# Minibinder variants against the yeast Rfc1 BRCT domain

The target is the BRCT domain of replication factor C subunit 1 from Saccharomyces cerevisiae.

Target sequence: GKPNCLLGLTIVFTGVLPTLERGASEALAKRYGARVTKSISSKTSVVVLGDEAGPKKLEKIKQLKIKAIDEEGFKQLIAGMPAEGGDGEAA

Starting binder: SLMKKAWERFLKLSPEDRRRFFEIALKMVKELNPKESPENIINFIKIVEEGVNKGLSAKEVRDKFFKLNDDFYPEIFVDGVRILLRLLQ

The predicted pose of the binder on its target:
């Protein structure tokens, strides 16, 4: 992924991701410039949603209409846009 | 689900390996939430032991974990089992 490709984003992880353990996923997000928080707020840009996500966090996501992605979406966000008939740096 | 898979694998562990799981889990709690209450940590242990002793389903155990601290303890449990199983290889 491009350096600082997550700069300006505030990311919350909730639930258990299929392959990334929490410490690793948070470190990866910070490495690419994201701010990682435990709590969902109006400042949250995106939630990375895993299995067994907490009911309190799910309620906040719905209430505040925060964008939610899965682990694959998170990896794609770091990897950049897919090469779909145009220029891309992924793959 | 990942909780169901982790619970099934945990139930197959020896008593010695279950104790090692708790050592790993407690280190993870300290790392991820240093301000976590000792009462919640004790209750996490009690919920796991109750689940084993009473034959609770993974869903029942997860739902009890949710009451402690939302998604924190399901995460600790699943990742703790993953770490332990890697160490046993």
């Amino acid at each position: 992924g491009k350096p600082n490709c997550l700069l300006g984003l505030t990311i919350v992880f909730t639930g258990v991701l299929p392959t990334l353990e929490r410490g690793a996923s948070e470190a990866l997000a910070k490495r690419y410039g994201a701010r990682v928080t435990k709590s969902i707020s109006s400042k949250t840009s995106v939630v990375v949603l895993g299995d067994e996500a907490g009911p309190k966090k799910l309620e906040k996501i719905k209430q505040l209409k925060i964008k939610a992605i899965d682990e694959e979406g998170f990896k794609q966000l770091i990897a950049g846009m897919p090469a779909e008939g145009g220029d891309g740096e992924a793959a | 689900s990942l909780m169901k898979k982790a619970w099934e694998r945990f139930l197959k562990l020896s008593p010695e390996d279950r104790r090692r799981f708790f050592e790993i889990a407690l280190k993870m709690v300290k790392e991820l939430n240093p301000k976590e209450s000792p009462e919640n940590i004790i209750n996490f242990i009690k919920i796991v032991e109750e689940g084993v002793n009473k034959g609770l389903s993974a869903k029942e155990v997860r739902d009890k974990f949710f009451k402690l601290n939302d998604d924190f303890y399901p995460e600790i449990f699943v990742d703790g089992v993953r770490i332990l199983l890697r160490l046993l290889q």

All structures and effects on binding here come from a prediction model's assessment of the interface, not from measurement.

## P34E

Binder P34 sits in a loop and has no steady contact with the target. Glutamate here is predicted to destabilize the complex, though with some doubt, and the starting design remains the baseline. E34 makes no lasting contact either. Contacts shift around binder D70 and D71, but they offer no clear explanation.

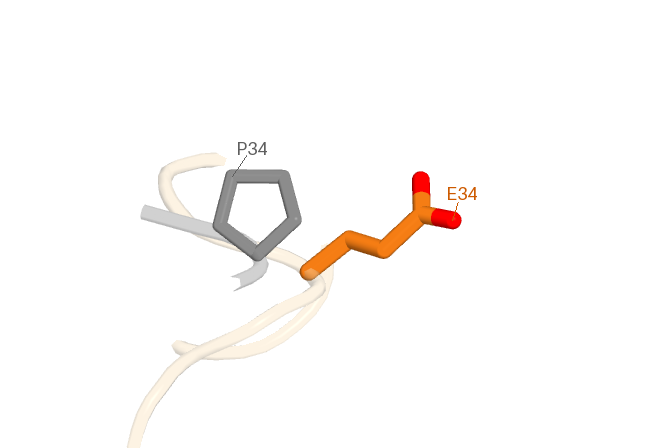
P34E, with the old side chain gray and the new one orange; target residues, blue in other close-ups, are too distant to draw. Each close-up shows one of several predicted models, with close polar atoms joined by dashes; a bond that most other predictions lack is treated as absent in the text.

## D71Y and E75Q

Both mutations lie in binder helix 5. D71 hydrogen-bonds to target T14 and the G15 backbone and forms a salt bridge with K57, while E75 pairs with target R22. The variant is predicted to destabilize the complex greatly and is dropped. The binder can no longer be placed reliably. A bulky, neutral ring may fit the aspartate's polar site poorly, but either mutation could be responsible.

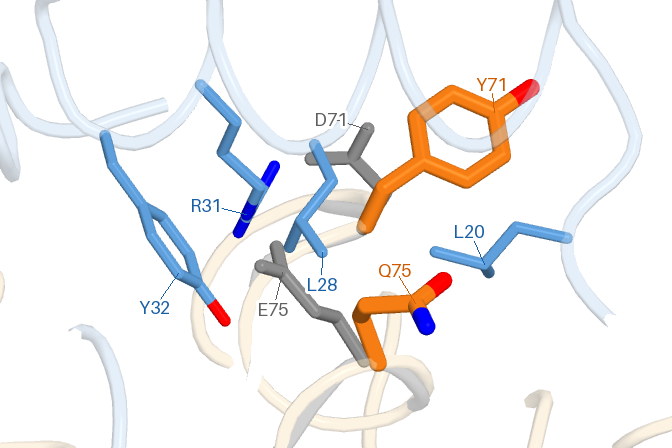
D71Y and E75Q near target L20, L28, R31 and Y32, with the baseline binder overlaid on the variant's pose.

## P34E and E75M

The mutation at binder P34, which has no steady partner, now accompanies replacement of E75, which forms a salt bridge with target R22. Together they are predicted to stabilize the complex greatly, and both enter the baseline.

M75 packs against target R22, as binder L32 now does too, while E34 stays unengaged. Since P34E alone looks unfavorable, E75M is the likely source of the gain. Arginine offers an aliphatic stem and a flat face as well as a charge, and nonpolar packing may suit this one better than an ion pair.

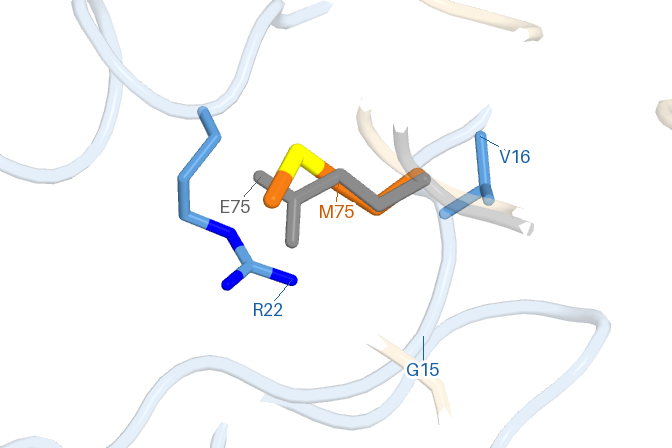
E75M with target G15, V16 and R22.

## R82M and R86N

Farther along binder helix 5, R82 hydrogen-bonds to the backbone of target L17 and P18, and R86 forms a salt bridge with target E21. Replacing both is predicted to destabilize the complex, so the arginines stay. Neither new residue keeps a steady contact. Methionine cannot donate side-chain hydrogen bonds to backbone carbonyls, and asparagine is short and uncharged, so both changes may contribute.

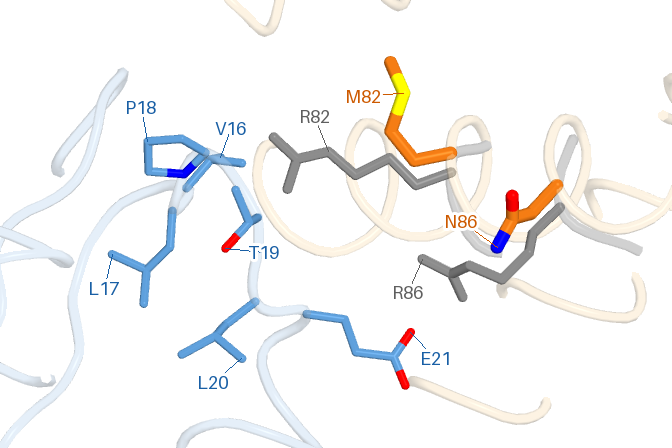
R82M and R86N beside the target loop from V16 to E21.

## L32Q and D71H

L32, in binder helix 2, rests against target R22 and bonds through its backbone to K38. Binder D71 hydrogen-bonds to target T14, G15 and G54 and pairs with K57. The prediction is a strongly destabilized complex, and the baseline stands. No dependable binding arrangement emerges. Losing the carboxylate at 71 is a plausible cause, although a polar residue at 32 could also disturb the packing around target R22.

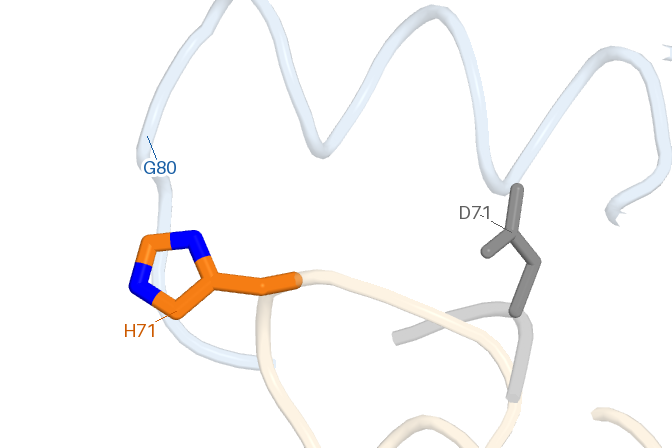
D71H near target G80, with the baseline binder superposed on the variant's pose.

## F66V and D70F

Binder F66, in helix 4, and D70, in the following loop, both lie against target G54, and D70 also forms a salt bridge with target K57. This pair is predicted to destabilize the complex severely and is not kept. The binder's position becomes uncertain. Valine may be too small to cover the glycine, or phenylalanine may be a poor substitute for an acid beside lysine.

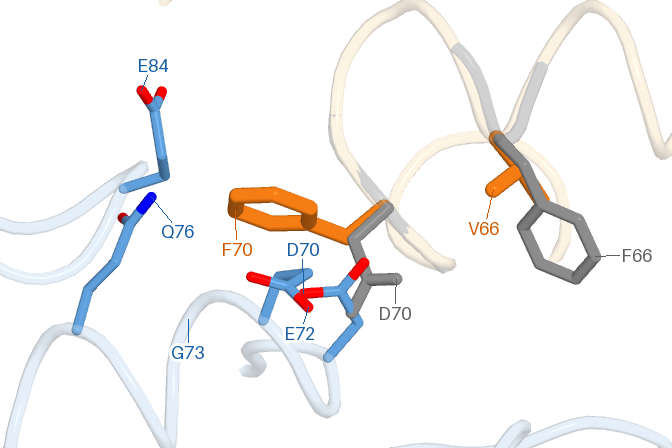
F66V and D70F near the target's D70, E72, G73, Q76 and E84, with the baseline binder overlaid on the variant's pose.

## L2F

In binder helix 1, L2 contacts target V16 and D51, and its backbone hydrogen-bonds to D51. Phenylalanine is predicted to stabilize the complex slightly and joins the baseline. F2 keeps those contacts and also reaches target P18. A little extra nonpolar surface against the proline ring may account for the small gain.

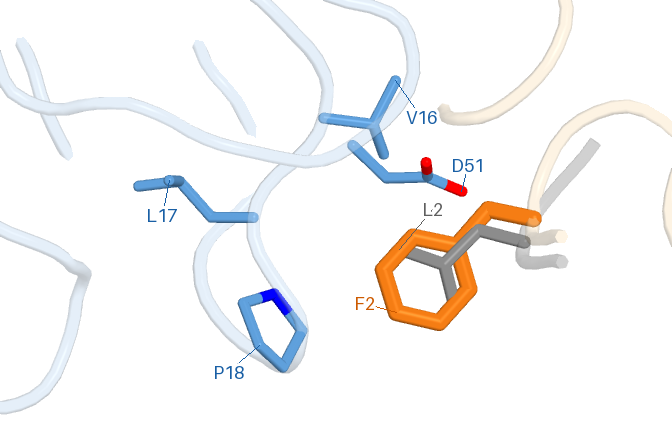
L2F with target V16, L17, P18 and D51.

## D71Q and D79N

Two acids in binder helix 5 become amides. D71 bonds to target T14 and G15 and pairs with K57, while D79 touches target E21 and hydrogen-bonds to the R22 backbone. A large destabilization is predicted, leaving the baseline as it is. The modelled arrangement is too uncertain to show new contacts. Neutral amides accept hydrogen bonds less strongly than carboxylates and cannot form salt bridges, so either mutation could matter.

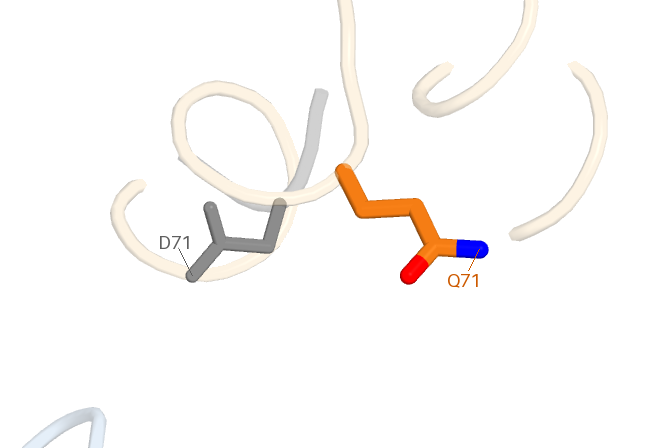
D71Q, with the baseline binder superposed on the variant's pose and no target residue near enough to draw.

## R82Q and R86K

In this baseline, binder R82 bonds to the backbone of target L17, and binder R86 pairs with target E21. The variant is predicted to destabilize the complex greatly and is set aside. Q82 finds no steady partner, and K86 only grazes target T19, so a positive charge alone does not preserve the salt bridge here. Binder F66 also loses target G54, and binder D71 its bond to target G15. Arginine's reach may matter, but the contacts do not clearly explain why this pair fares worse than R82M with R86N.

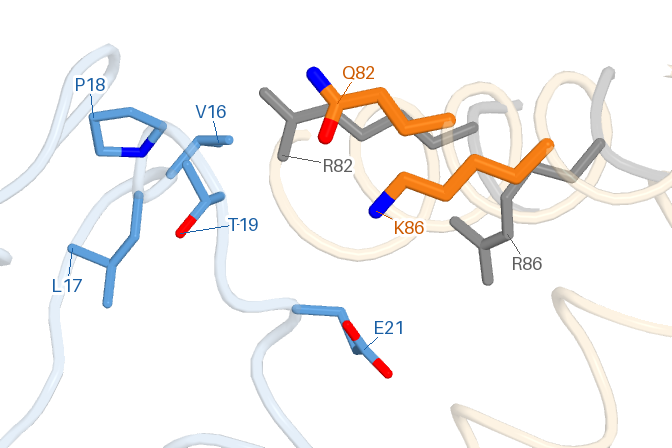
R82Q and R86K with target V16, L17, P18, T19 and E21.

## D70L and I83H

Binder loop residue D70 touches target G54, bonds to the K56 backbone and pairs with K57. I83, in binder helix 5, leans on target E21. These mutations are predicted to destabilize the complex sharply, and neither is retained. The binder has no well-defined placement. As with D70F, a nonpolar side chain cannot reproduce the aspartate's polar contacts, a likely cost that cannot be separated from the effect of I83H.

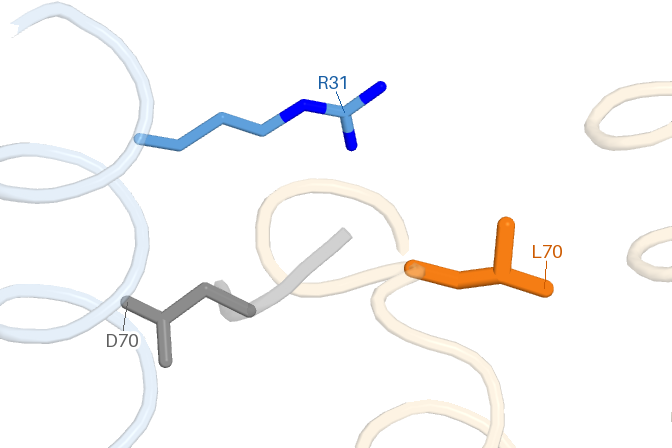
D70L near target R31, with the baseline binder overlaid on the variant's pose.

## F2L and P74V

Binder F2, which contacts target V16, P18 and D51, returns to leucine. P74, in binder helix 5, only brushes target V16. The combination is predicted to stabilize the complex and becomes the baseline.

L2 gives up target P18, and V74 packs against target E52. Binder D71 gains contact with target G15 but loses its bond to T14, and binder D70 loses its salt bridge with target K57. Because P74V is the only difference from the earlier L2 baseline, it probably supplies the gain. Valine may fill the space better, or removing proline may let helix 5 settle differently.

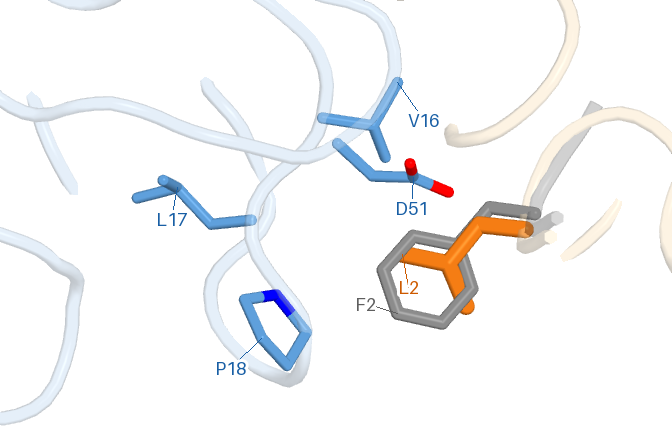
F2L with target V16, L17, P18 and D51.

## R82Q

Binder R82, which bonds to the backbone of target L17 and P18, now changes alone. Glutamine is predicted to destabilize the complex, so the baseline keeps arginine. Q82 holds no lasting contact, and binder F66 loses touch with target A53. The result suggests that arginine's length and multiple hydrogen-bond donors let it grip this loop. The larger penalty seen with R86K added hints that position 86 matters too, though the baselines differ.

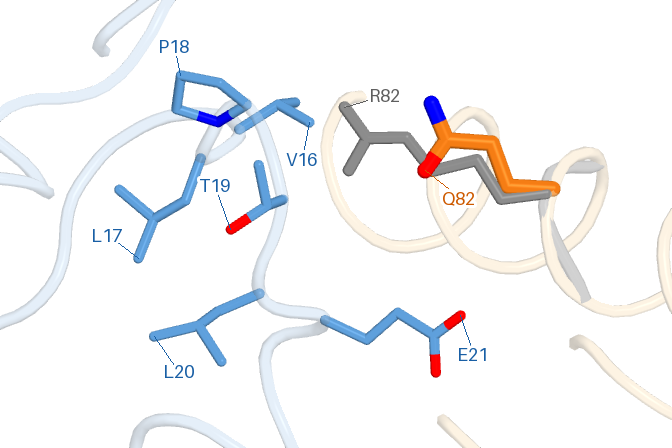
R82Q beside target residues V16 to E21.

## N33Q and R82I

Binder loop residue N33 rests against target K38, and binder R82 holds the backbone of target L17 and P18. The complex is predicted to be far less stable with these mutations, and both are discarded. No trustworthy docking remains. Isoleucine cannot replace arginine's hydrogen bonds, which fits the other results at 82, but N33Q may add to the loss.

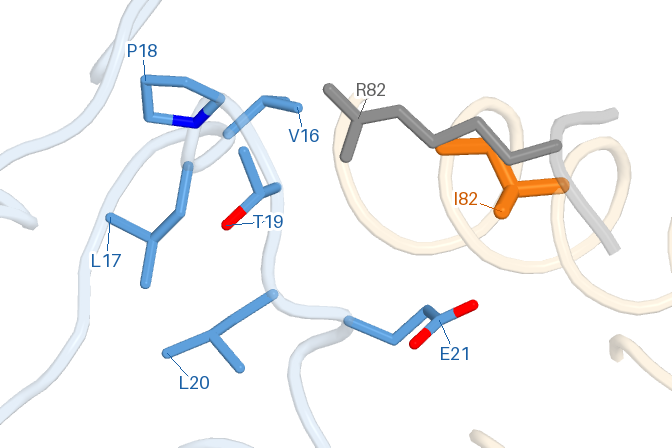
R82I with the target loop from V16 to E21.

## D71Q and R82E

Binder D71 bonds to the backbone of target G15 and G54 and pairs with K57, while binder R82 bonds to target L17 and P18. Changing both is predicted to destabilize the complex greatly, and the baseline is unchanged. The binder's placement is again unresolved. Glutamine removes the charge facing target K57, and glutamate may be repelled by the target's backbone carbonyls and E21; either could contribute.

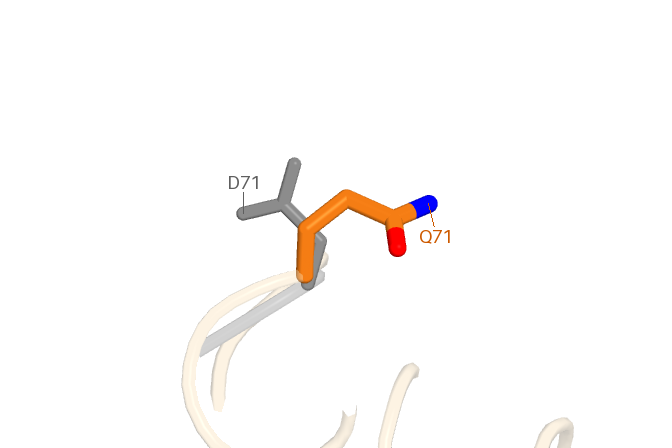
D71Q, with the baseline binder overlaid on the variant's pose and no target residue within drawing range.

## The final design and what the predictions favor

The best design carries P34E, P74V and E75M, and its complex is confidently modelled and predicted to be far more stable than the starting one.

Final binder: SLMKKAWERFLKLSPEDRRRFFEIALKMVKELNEKESPENIINFIKIVEEGVNKGLSAKEVRDKFFKLNDDFYVMIFVDGVRILLRLLQ

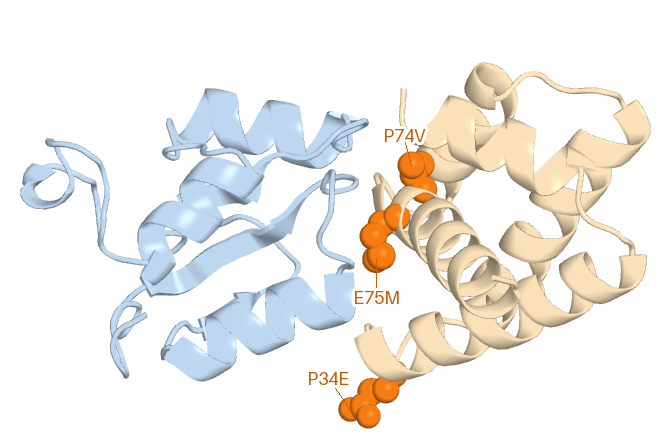
The whole final complex, with the target pale blue, the binder pale orange and the side chains changed by P34E, P74V and E75M as orange spheres.

The predictions favor a binder that uses helix 5 to engage two target stretches, T14 to R22 and D51 to K57. Arginine at binder position 82, bonding to the backbone of target L17 and P18, has direct support from a single mutation. Aspartates at binder 70 and 71 appear to suit the backbone around target G15, G54 and K56 and the charge of K57. Every variant replacing either fares far worse, although each carries a second mutation. Support for binder F66 over target A53 to P55, and for binder D79, I83 and R86 at target E21, likewise comes only from paired mutations.

Predicted gains come with nonpolar packing: methionine at binder 75 against target R22, valine at 74 against target E52 and, slightly, phenylalanine at 2 against target P18, which remains untested with V74. Binder E34 shows no benefit of its own. The predictions favor refining this packing while avoiding neutral or bulky replacements for the binder's interface aspartates and shorter, nonpolar or acidic replacements for its R82.